# Antibody Fv design against a GYD domain-containing protein from Chloroflexota

Target (residues unprefixed): MTTYISFLSFTEQGIKTIKDLPARIAAGRQAFEGNGGKLLNYHLTLGSQDAVVVYEFPDDETAARMALAQAGIGNLRATAMRAFTEAEIPGILNGMP

Starting Fv (heavy chain H:, light chain L:, each numbered sequentially): VH: DVQLQESGPSLVKPSQTLSLTCSVTGDSITDRLWSWIRKFPGNRLEYMGFVDQSGYTYYNPSLKSRISITRDTSKNQYYLDLNSVTTEDTATYYCANTGRGYWGQGTLVTVSA VL: DIVLTQSPATLSVTPGNSVSLSCRASQSVFFNLHWYQQKSHESPRLLIKYASRSVSGIPSRFSGSGSGTDFTLSINSVETEDFGMYFCQQASDALPTFGGGTKLEIK

A model of the two together, with the target as the first chain:
Amino acid sequence: MTTYISFLSFTEQGIKTIKDLPARIAAGRQAFEGNGGKLLNYHLTLGSQDAVVVYEFPDDETAARMALAQAGIGNLRATAMRAFTEAEIPGILNGMP
Amino acid sequence: DVQLQESGPSLVKPSQTLSLTCSVTGDSITDRLWSWIRKFPGNRLEYMGFVDQSGYTYYNPSLKSRISITRDTSKNQYYLDLNSVTTEDTATYYCANTGRGYWGQGTLVTVSA
Amino acid sequence: DIVLTQSPATLSVTPGNSVSLSCRASQSVFFNLHWYQQKSHESPRLLIKYASRSVSGIPSRFSGSGSGTDFTLSINSVETEDFGMYFCQQASDALPTFGGGTKLEIK
């Protein structure tokens, strides 16, 4: 499983119907789980981003497909980052010359 | 394997509350989002609402004043209550996790005097 | 609500021939459209997810295409077990909706 962190910005459409946000999060979590992934954390944020999400999928292609499906609904735009968990850091460092 | 089974009365009188149970085996109801969907005579399907992992509920706005979805995690069951029914509520009721493609067999509930 | 219009309402076909079923959405659902089969006295069975993605355990003769508002389910070389109802479903926002269905029957 590969970990991802996405920064979310709500679109005008998403803000106009923001009271649906809890249902959208629940629906998105179900979609991730039905496609081999898992939504680990969701945080509504203040500042330059509207939310931050941590999630996992088996590979980058699946993560990209699901991110596009979510963005294509039109309520948010996302900037995704591939992330490494704290537990993975030692393995990365062991590969250093 | 995950299995869902609806249970409850097949006949309910107008103005009463329709109450159904979904029994889930092979998965924990606290791990998934679970839905109620009904199919009217004439094959029209209507999504009624869900309860998610945290206990958050969402209801179809057309039903919002009459519907309640609850769960009992110790029995691994979730429930539908639909208040003040009329003959227009006659339908086959399904419990489901649509994201994973799991559906119960469906139970026909007739609302008749 | 997003209205899904399926056509035709009934489609008669001889086994061995191929068919296409249409689903049109009242507004764009992007790729967030799914296809179900329901035979008499059975629960719905998911055939295609996200317009064109295969589902494990579903015969390869079922395929989907389209995006936005126009979607097609294709059944190549229909078999006798394929007769029944077919529904499209969108899940592009909090409230899913279903099409009115297409009945596939033997000619």

All structures here are modeled, so read every effect on binding as a prediction, not a measurement.

## Trial 1: H:L33P

H:Leu33, in CDR-H1, rests against target Ala26 and Gln30. Would I regret ordering H:L33P?

Probably; predicted binding is far worse, and no reliable complex emerges. Proline lacks a backbone NH and restricts the chain, so it may distort this part of the loop. The starting design remains the incumbent.

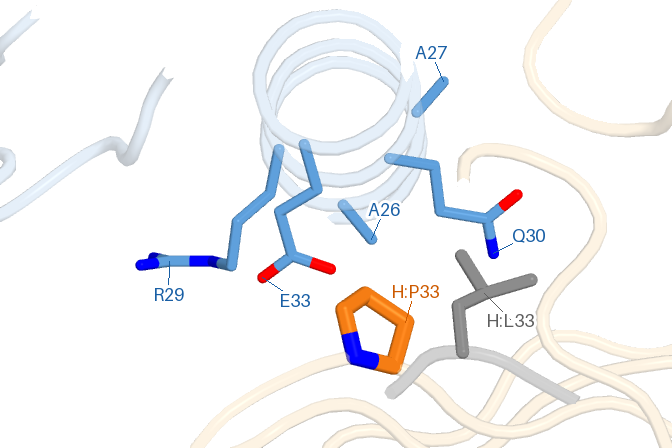
H:L33P near target Ala26, Gln30 and Glu33, with the old side chain gray, the new one orange and target residues blue. Each close-up shows one of several predicted models, with close polar atoms joined by dashes; the discussion ignores those that don't recur across predictions.

## Trial 2: H:R100Y

H:Arg100, in CDR-H3, hydrogen-bonds to the backbone of target Glu33. How does H:R100Y affect recognition of the target?

Predicted recognition improves, and this variant becomes the incumbent. Tyrosine keeps the backbone bond and also lies against Glu33 and Gly34. Elsewhere, H:Asn97 gains a hydrogen bond to Gln30, and L:Asp93 one to Asn75. The ring probably suits the flat patch of helix that glycine leaves exposed.

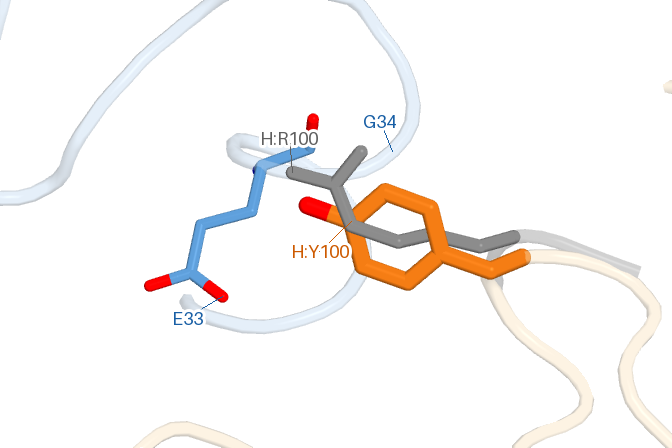
H:R100Y beside target Glu33 and Gly34.

## Trial 3: L:S92I

L:Ser92, in CDR-L3, contacts target Ile73. What does L:S92I do to affinity?

It sharply lowers predicted affinity, and the incumbent stays. The variant cannot be placed on the target with confidence. Pairing two isoleucines looks chemically reasonable, and the contacts do not explain the result.

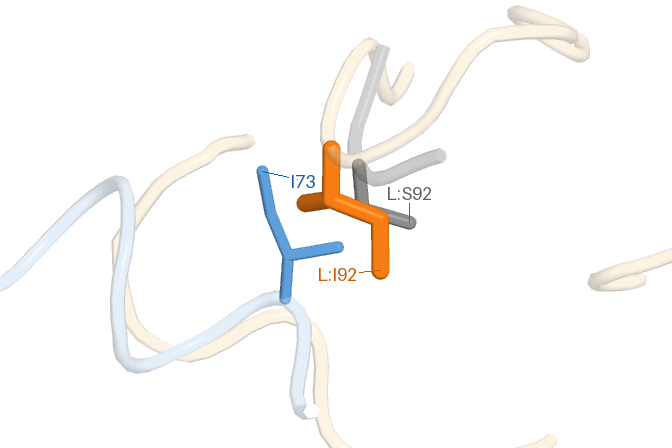
L:S92I beside target Ile73.

## Trial 4: H:L33Q, L:F30I and L:N32Y

H:Leu33 touches target Ala26 and Gln30. In CDR-L1, L:Phe30 covers Leu68, Ala69 and Gly72, while L:Asn32 touches Ala69 and bonds to its backbone. What is the net effect of these substitutions?

The prediction is a net gain in binding, and all three carry forward. H:Gln33 hydrogen-bonds to Gln30, and L:Ile30 retains Ala69 and Gly72. L:Tyr32 reaches Ala31, Ala69, Gln70 and Ile73, with a hydrogen bond to Gln70. Nearby, L:Phe31 picks up Met66. Bridging two helical segments with a tyrosine plausibly helps, but no substitution can be credited alone.

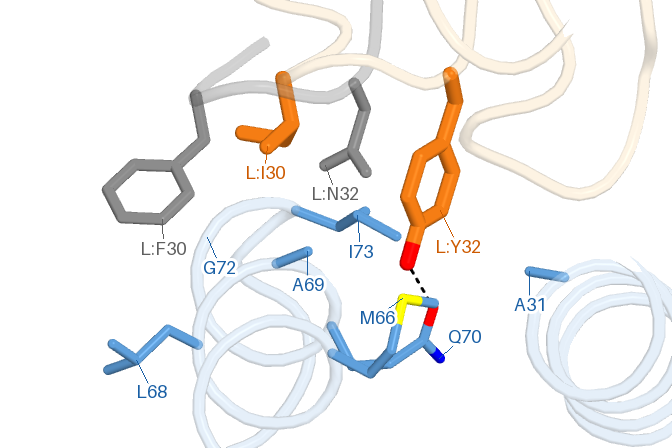
L:N32Y and L:F30I among target Ala31, Ala69, Gln70, Gly72 and Ile73.

## Trial 5: H:F50M, H:Y58R and L:I30L

In CDR-H2, H:Phe50 meets target Ala23 and Ala26, and H:Tyr58 meets Ala23. L:Ile30 sits against Ala69 and Gly72. Should this trio count as a gain-of-binding variant?

No, it loses a great deal of predicted binding and is dropped. H:Arg58 and L:Leu30 keep their predecessors' partners, but H:Met50 only grazes Ala26. Removing two rings from an alanine-rich surface may be the cost, though the effects are not separated.

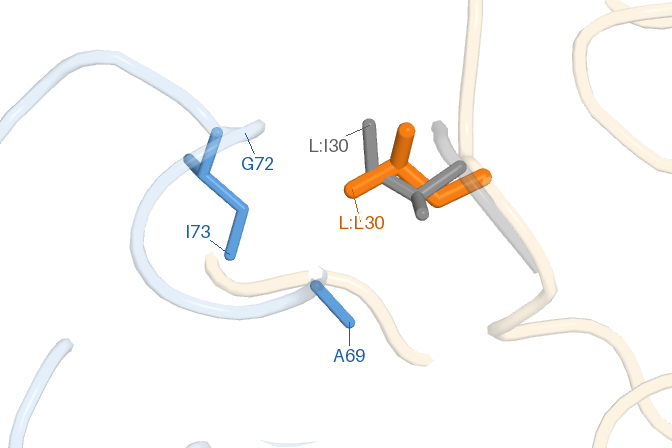
L:I30L near target Ala69, Gly72 and Ile73.

## Trial 6: L:R53Q

L:Arg53, in CDR-L2, bonds to the backbone of target Gly34 and touches Asn35. Would I regret ordering L:R53Q?

Not really; predicted binding is about the same, and the incumbent stays. Glutamine hydrogen-bonds to Asn35 instead. One polar contact replaces another, suggesting that the positive charge is dispensable.

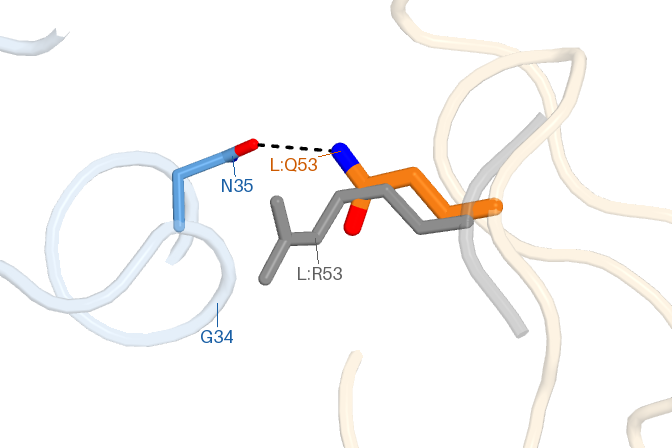
L:R53Q beside target Gly34 and Asn35.

## Trial 7: L:Y50V

L:Tyr50, in CDR-L2, bonds to the backbone of target Gln30 and covers Ala31, Gly34 and Asn35. How does L:Y50V affect recognition?

Predicted recognition suffers badly, with no dependable binding arrangement, and the substitution is discarded. Valine is probably too short to cover this patch, and its side chain cannot hydrogen-bond.

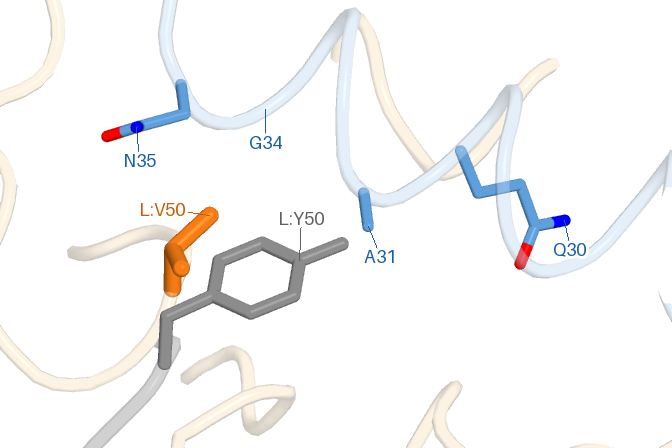
L:Y50V near target Gln30, Ala31, Gly34 and Asn35.

## Trial 8: H:Q33L, H:Y56F and L:A91S

H:Gln33 touches and hydrogen-bonds to target Gln30, H:Tyr56 in CDR-H2 leans on Pro22, and L:Ala91 in CDR-L3 has no lasting target contact. What do these substitutions do to affinity?

They leave predicted affinity about unchanged and are not kept. H:Leu33 still touches Gln30, H:Phe56 still meets Pro22, and L:Ser91 finds no steady partner. The salt bridge from L:Asp93 to Arg24 disappears. Neither that bridge, the H:Gln33 bond nor the H:Tyr56 hydroxyl seems essential, although opposing effects could cancel.

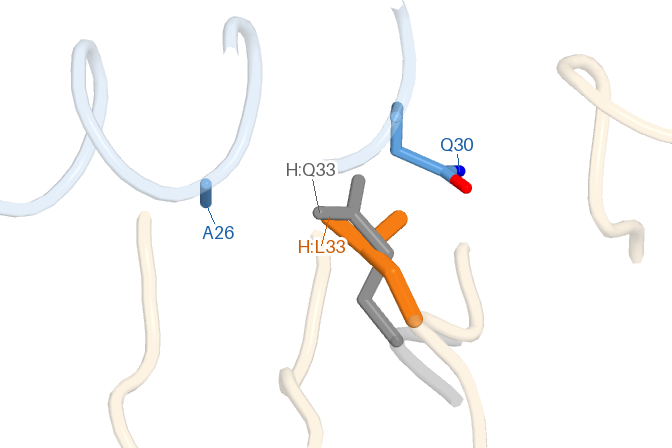
H:Q33L near target Ala26 and Gln30.

## Trial 9: L:F31Y, L:Y50D and L:D93S

L:Phe31 lies against target Arg65, Met66 and Ala69. L:Tyr50 spans Gln30, Ala31, Gly34 and Asn35, and L:Asp93 pairs with Arg24. What is the net effect of changing all three?

A large net loss in binding is predicted, with no trustworthy complex, so the incumbent stays. A short, charged aspartate in place of the L:Tyr50 ring is a likely contributor, given the valine result, but the other substitutions may matter too.

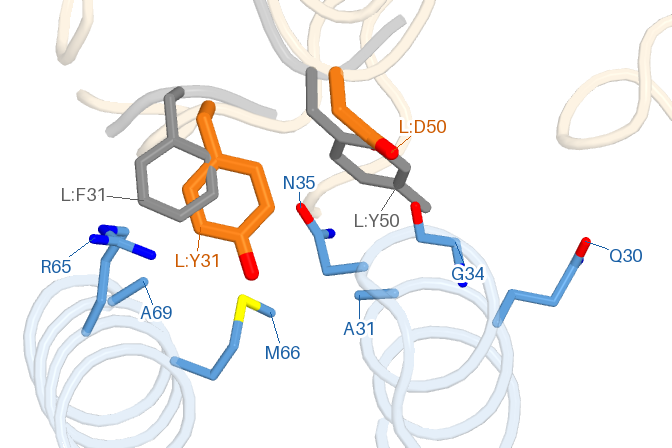
L:Y50D and L:F31Y, laid onto the earlier design's pose, near target Gly34, Asn35, Arg65, Met66 and Ala69.

## Trial 10: H:S54T, L:R53Q and L:S92I

H:Ser54, in CDR-H2, has no steady target contact. L:Arg53 meets target Gly34 and Asn35, and L:Ser92 only brushes Ile73. Is this a gain-of-binding variant?

Yes, it gains predicted binding and becomes the incumbent. H:Thr54 grazes Arg29, L:Gln53 bonds to Asn35, and L:Ile92 settles against Ile73. H:Asp52 forms a salt bridge with Arg29, L:Ile30 also reaches Ile73, and H:Asn97 bonds to Gln30 as H:Gln33 stops doing so.

Alone, L:R53Q was neutral and L:S92I was strongly unfavorable in an earlier background. Perhaps the reshaped CDR-L1 now lets isoleucine join a hydrophobic cluster around Ile73, but the credit belongs to the combination.

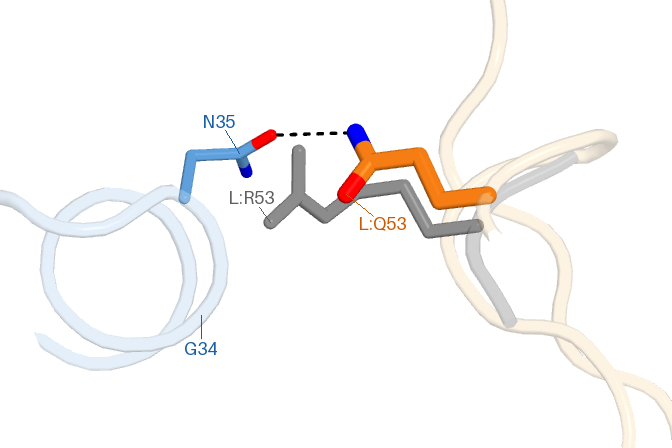
L:R53Q next to target Gly34 and Asn35.

## Trial 11: H:Y100K, L:Y50W and L:I92Y

H:Tyr100 touches and bonds to target Glu33, L:Tyr50 covers Gly34 and Asn35, and L:Ile92 contacts Ile73. Would I regret ordering this combination?

Probably; predicted binding is far worse, and it is dropped. Yet H:Lys100 bonds to the Glu33 backbone, L:Trp50 adds Ala31 and bonds to Gly34 and Asn35, and L:Tyr92 bonds to the Ile73 backbone. L:Tyr32 does lose Ala31, perhaps through crowding, but the contacts do not explain so large a drop.

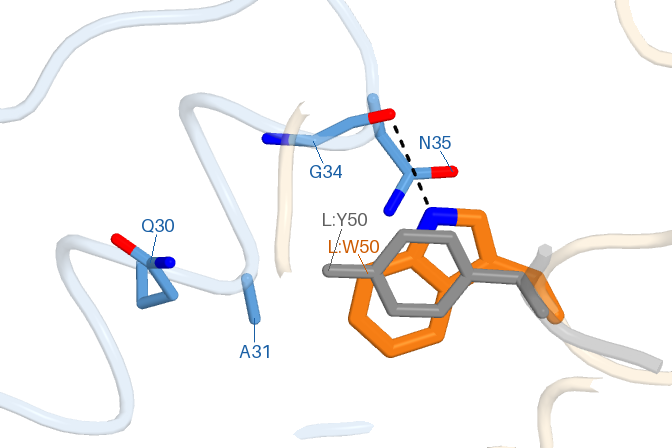
L:Y50W near target Gln30, Ala31, Gly34 and Asn35.

## Trial 12: L:Y50R

L:Tyr50 rests against target Gly34 and Asn35. How does L:Y50R affect recognition?

Predicted recognition suffers greatly, the docking becomes uncertain, and the incumbent stays. Arginine has length and hydrogen-bond donors, so these alone seem insufficient. With valine, aspartate and tryptophan also appearing only in much poorer variants, the site may need tyrosine's particular size and shape.

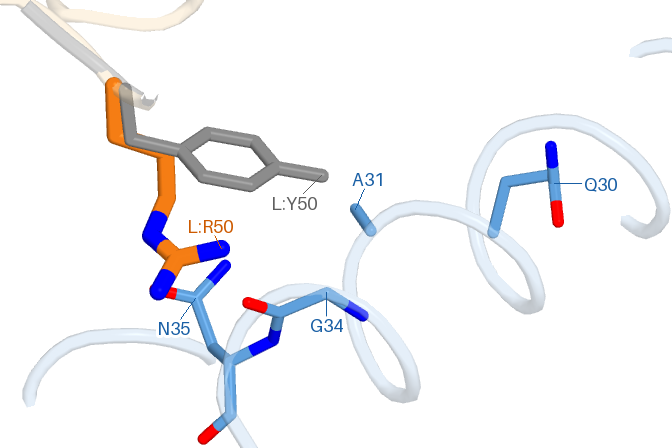
L:Y50R, laid onto the earlier design's pose, near target Gln30, Ala31, Gly34 and Asn35.

## Trial 13: H:G99A

H:Gly99, in CDR-H3, makes glancing contact with target Gln30. What does H:G99A do to affinity?

Predicted affinity stays about level, and glycine is retained. Alanine brushes Gln30 and Gly34, while the H:Asn97 bond to Gln30 is lost. There seems to be room for a methyl group but little net benefit.

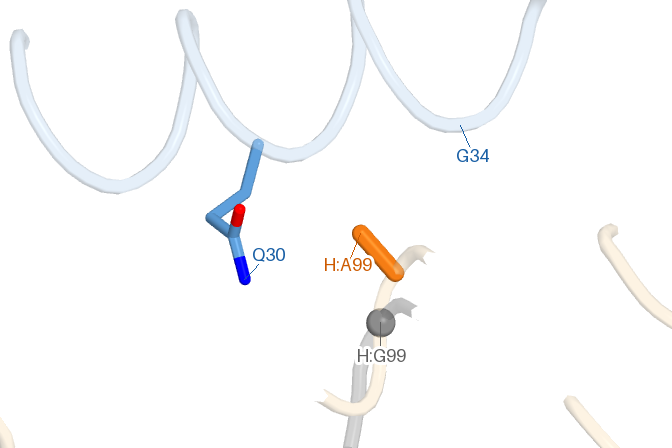
H:G99A near target Gln30 and Gly34.

## Trial 14: H:F50V

H:Phe50 presses against target Ala26. What is the net effect of H:F50V?

The prediction is a large net loss in binding, so the incumbent stays. Valine makes no lasting target contact. H:Gln33 also loses Gln30, H:Tyr56 loses Ala23, and L:Phe31 loses Arg65. The phenyl ring probably both reaches the helix and steadies the wider interface, which fits the poor result of the methionine-containing variant.

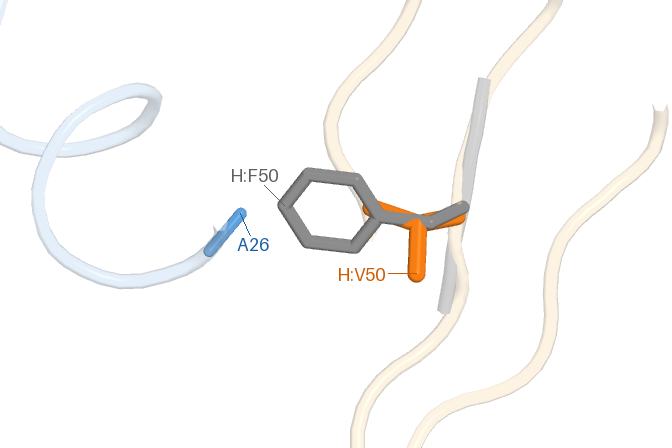
H:F50V near target Ala26, with the old binder laid onto the new pose.

## Trial 15: H:Q33L, H:Y100R and L:Y32N

H:Gln33 touches target Gln30, and H:Tyr100 bonds to Glu33. L:Tyr32 contacts Ala31, Ala69 and Ile73 and bonds to Gln70. Does restoring these three starting residues give a gain-of-binding variant?

No, predicted binding falls steeply, no convincing complex forms, and the incumbent stays. Since H:Q33L was tolerated in an earlier combination, losing the two tyrosines is the likelier cause, though neither is isolated here.

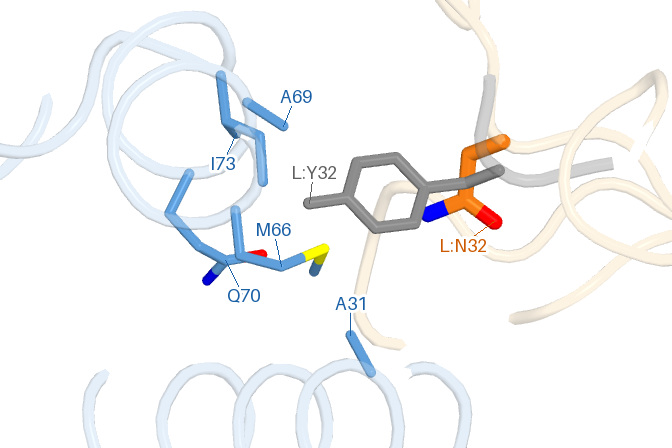
L:Y32N, laid onto the earlier design's pose, near target Ala31, Ala69, Gln70 and Ile73.

## The overall best design

The design from trial 10 is predicted to bind far better than the start, with a confidently modeled interface. It carries H:L33Q, H:S54T, H:R100Y, L:F30I, L:N32Y, L:R53Q and L:S92I.

Final Fv: VH: DVQLQESGPSLVKPSQTLSLTCSVTGDSITDRQWSWIRKFPGNRLEYMGFVDQTGYTYYNPSLKSRISITRDTSKNQYYLDLNSVTTEDTATYYCANTGYGYWGQGTLVTVSA VL: DIVLTQSPATLSVTPGNSVSLSCRASQSVIFYLHWYQQKSHESPRLLIKYASQSVSGIPSRFSGSGSGTDFTLSINSVETEDFGMYFCQQAIDALPTFGGGTKLEIK

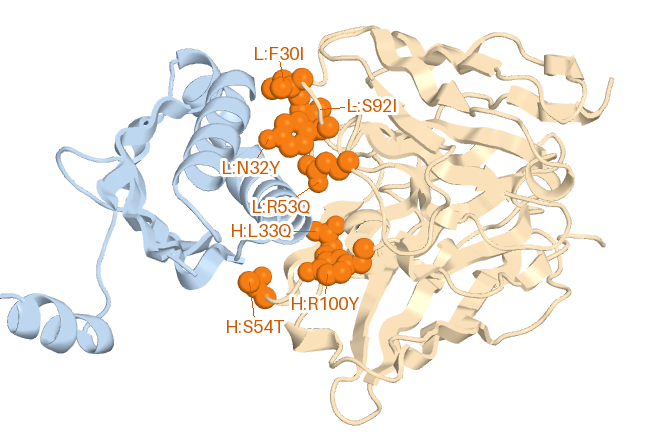
The whole final complex, with the target pale blue, the binder pale orange and side chains that differ from the start as orange spheres.

## What this target wants from a binder

The predictions favor aromatic rings against small helical residues: H:Phe50 at target Ala26, L:Tyr50 at Gly34 and Asn35, and H:Tyr100 at Glu33. Single substitutions support each of these. H:Tyr56 and H:Tyr58 cover Pro22 and Ala23, although their separate contributions are untested.

Along target Arg65 to Ile73, the favored design supplies hydrophobic surface through L:Ile30, L:Phe31, L:Tyr32 and L:Ile92, with L:Tyr32 also bonding to Gln70. Isoleucine at L:92 is favored only in combination. Polar partners complete the interface: H:Asp52 for Arg29, H:Asn97 for Gln30, and L:Gln53 for Asn35. Positions H:33, H:99 and L:53 appear to allow some variation.

The predictions argue against proline at H:33, shrinking H:Phe50, replacing L:Tyr50, removing H:Tyr100 and L:Tyr32 together, and assuming that extra hydrogen bonds mean tighter binding.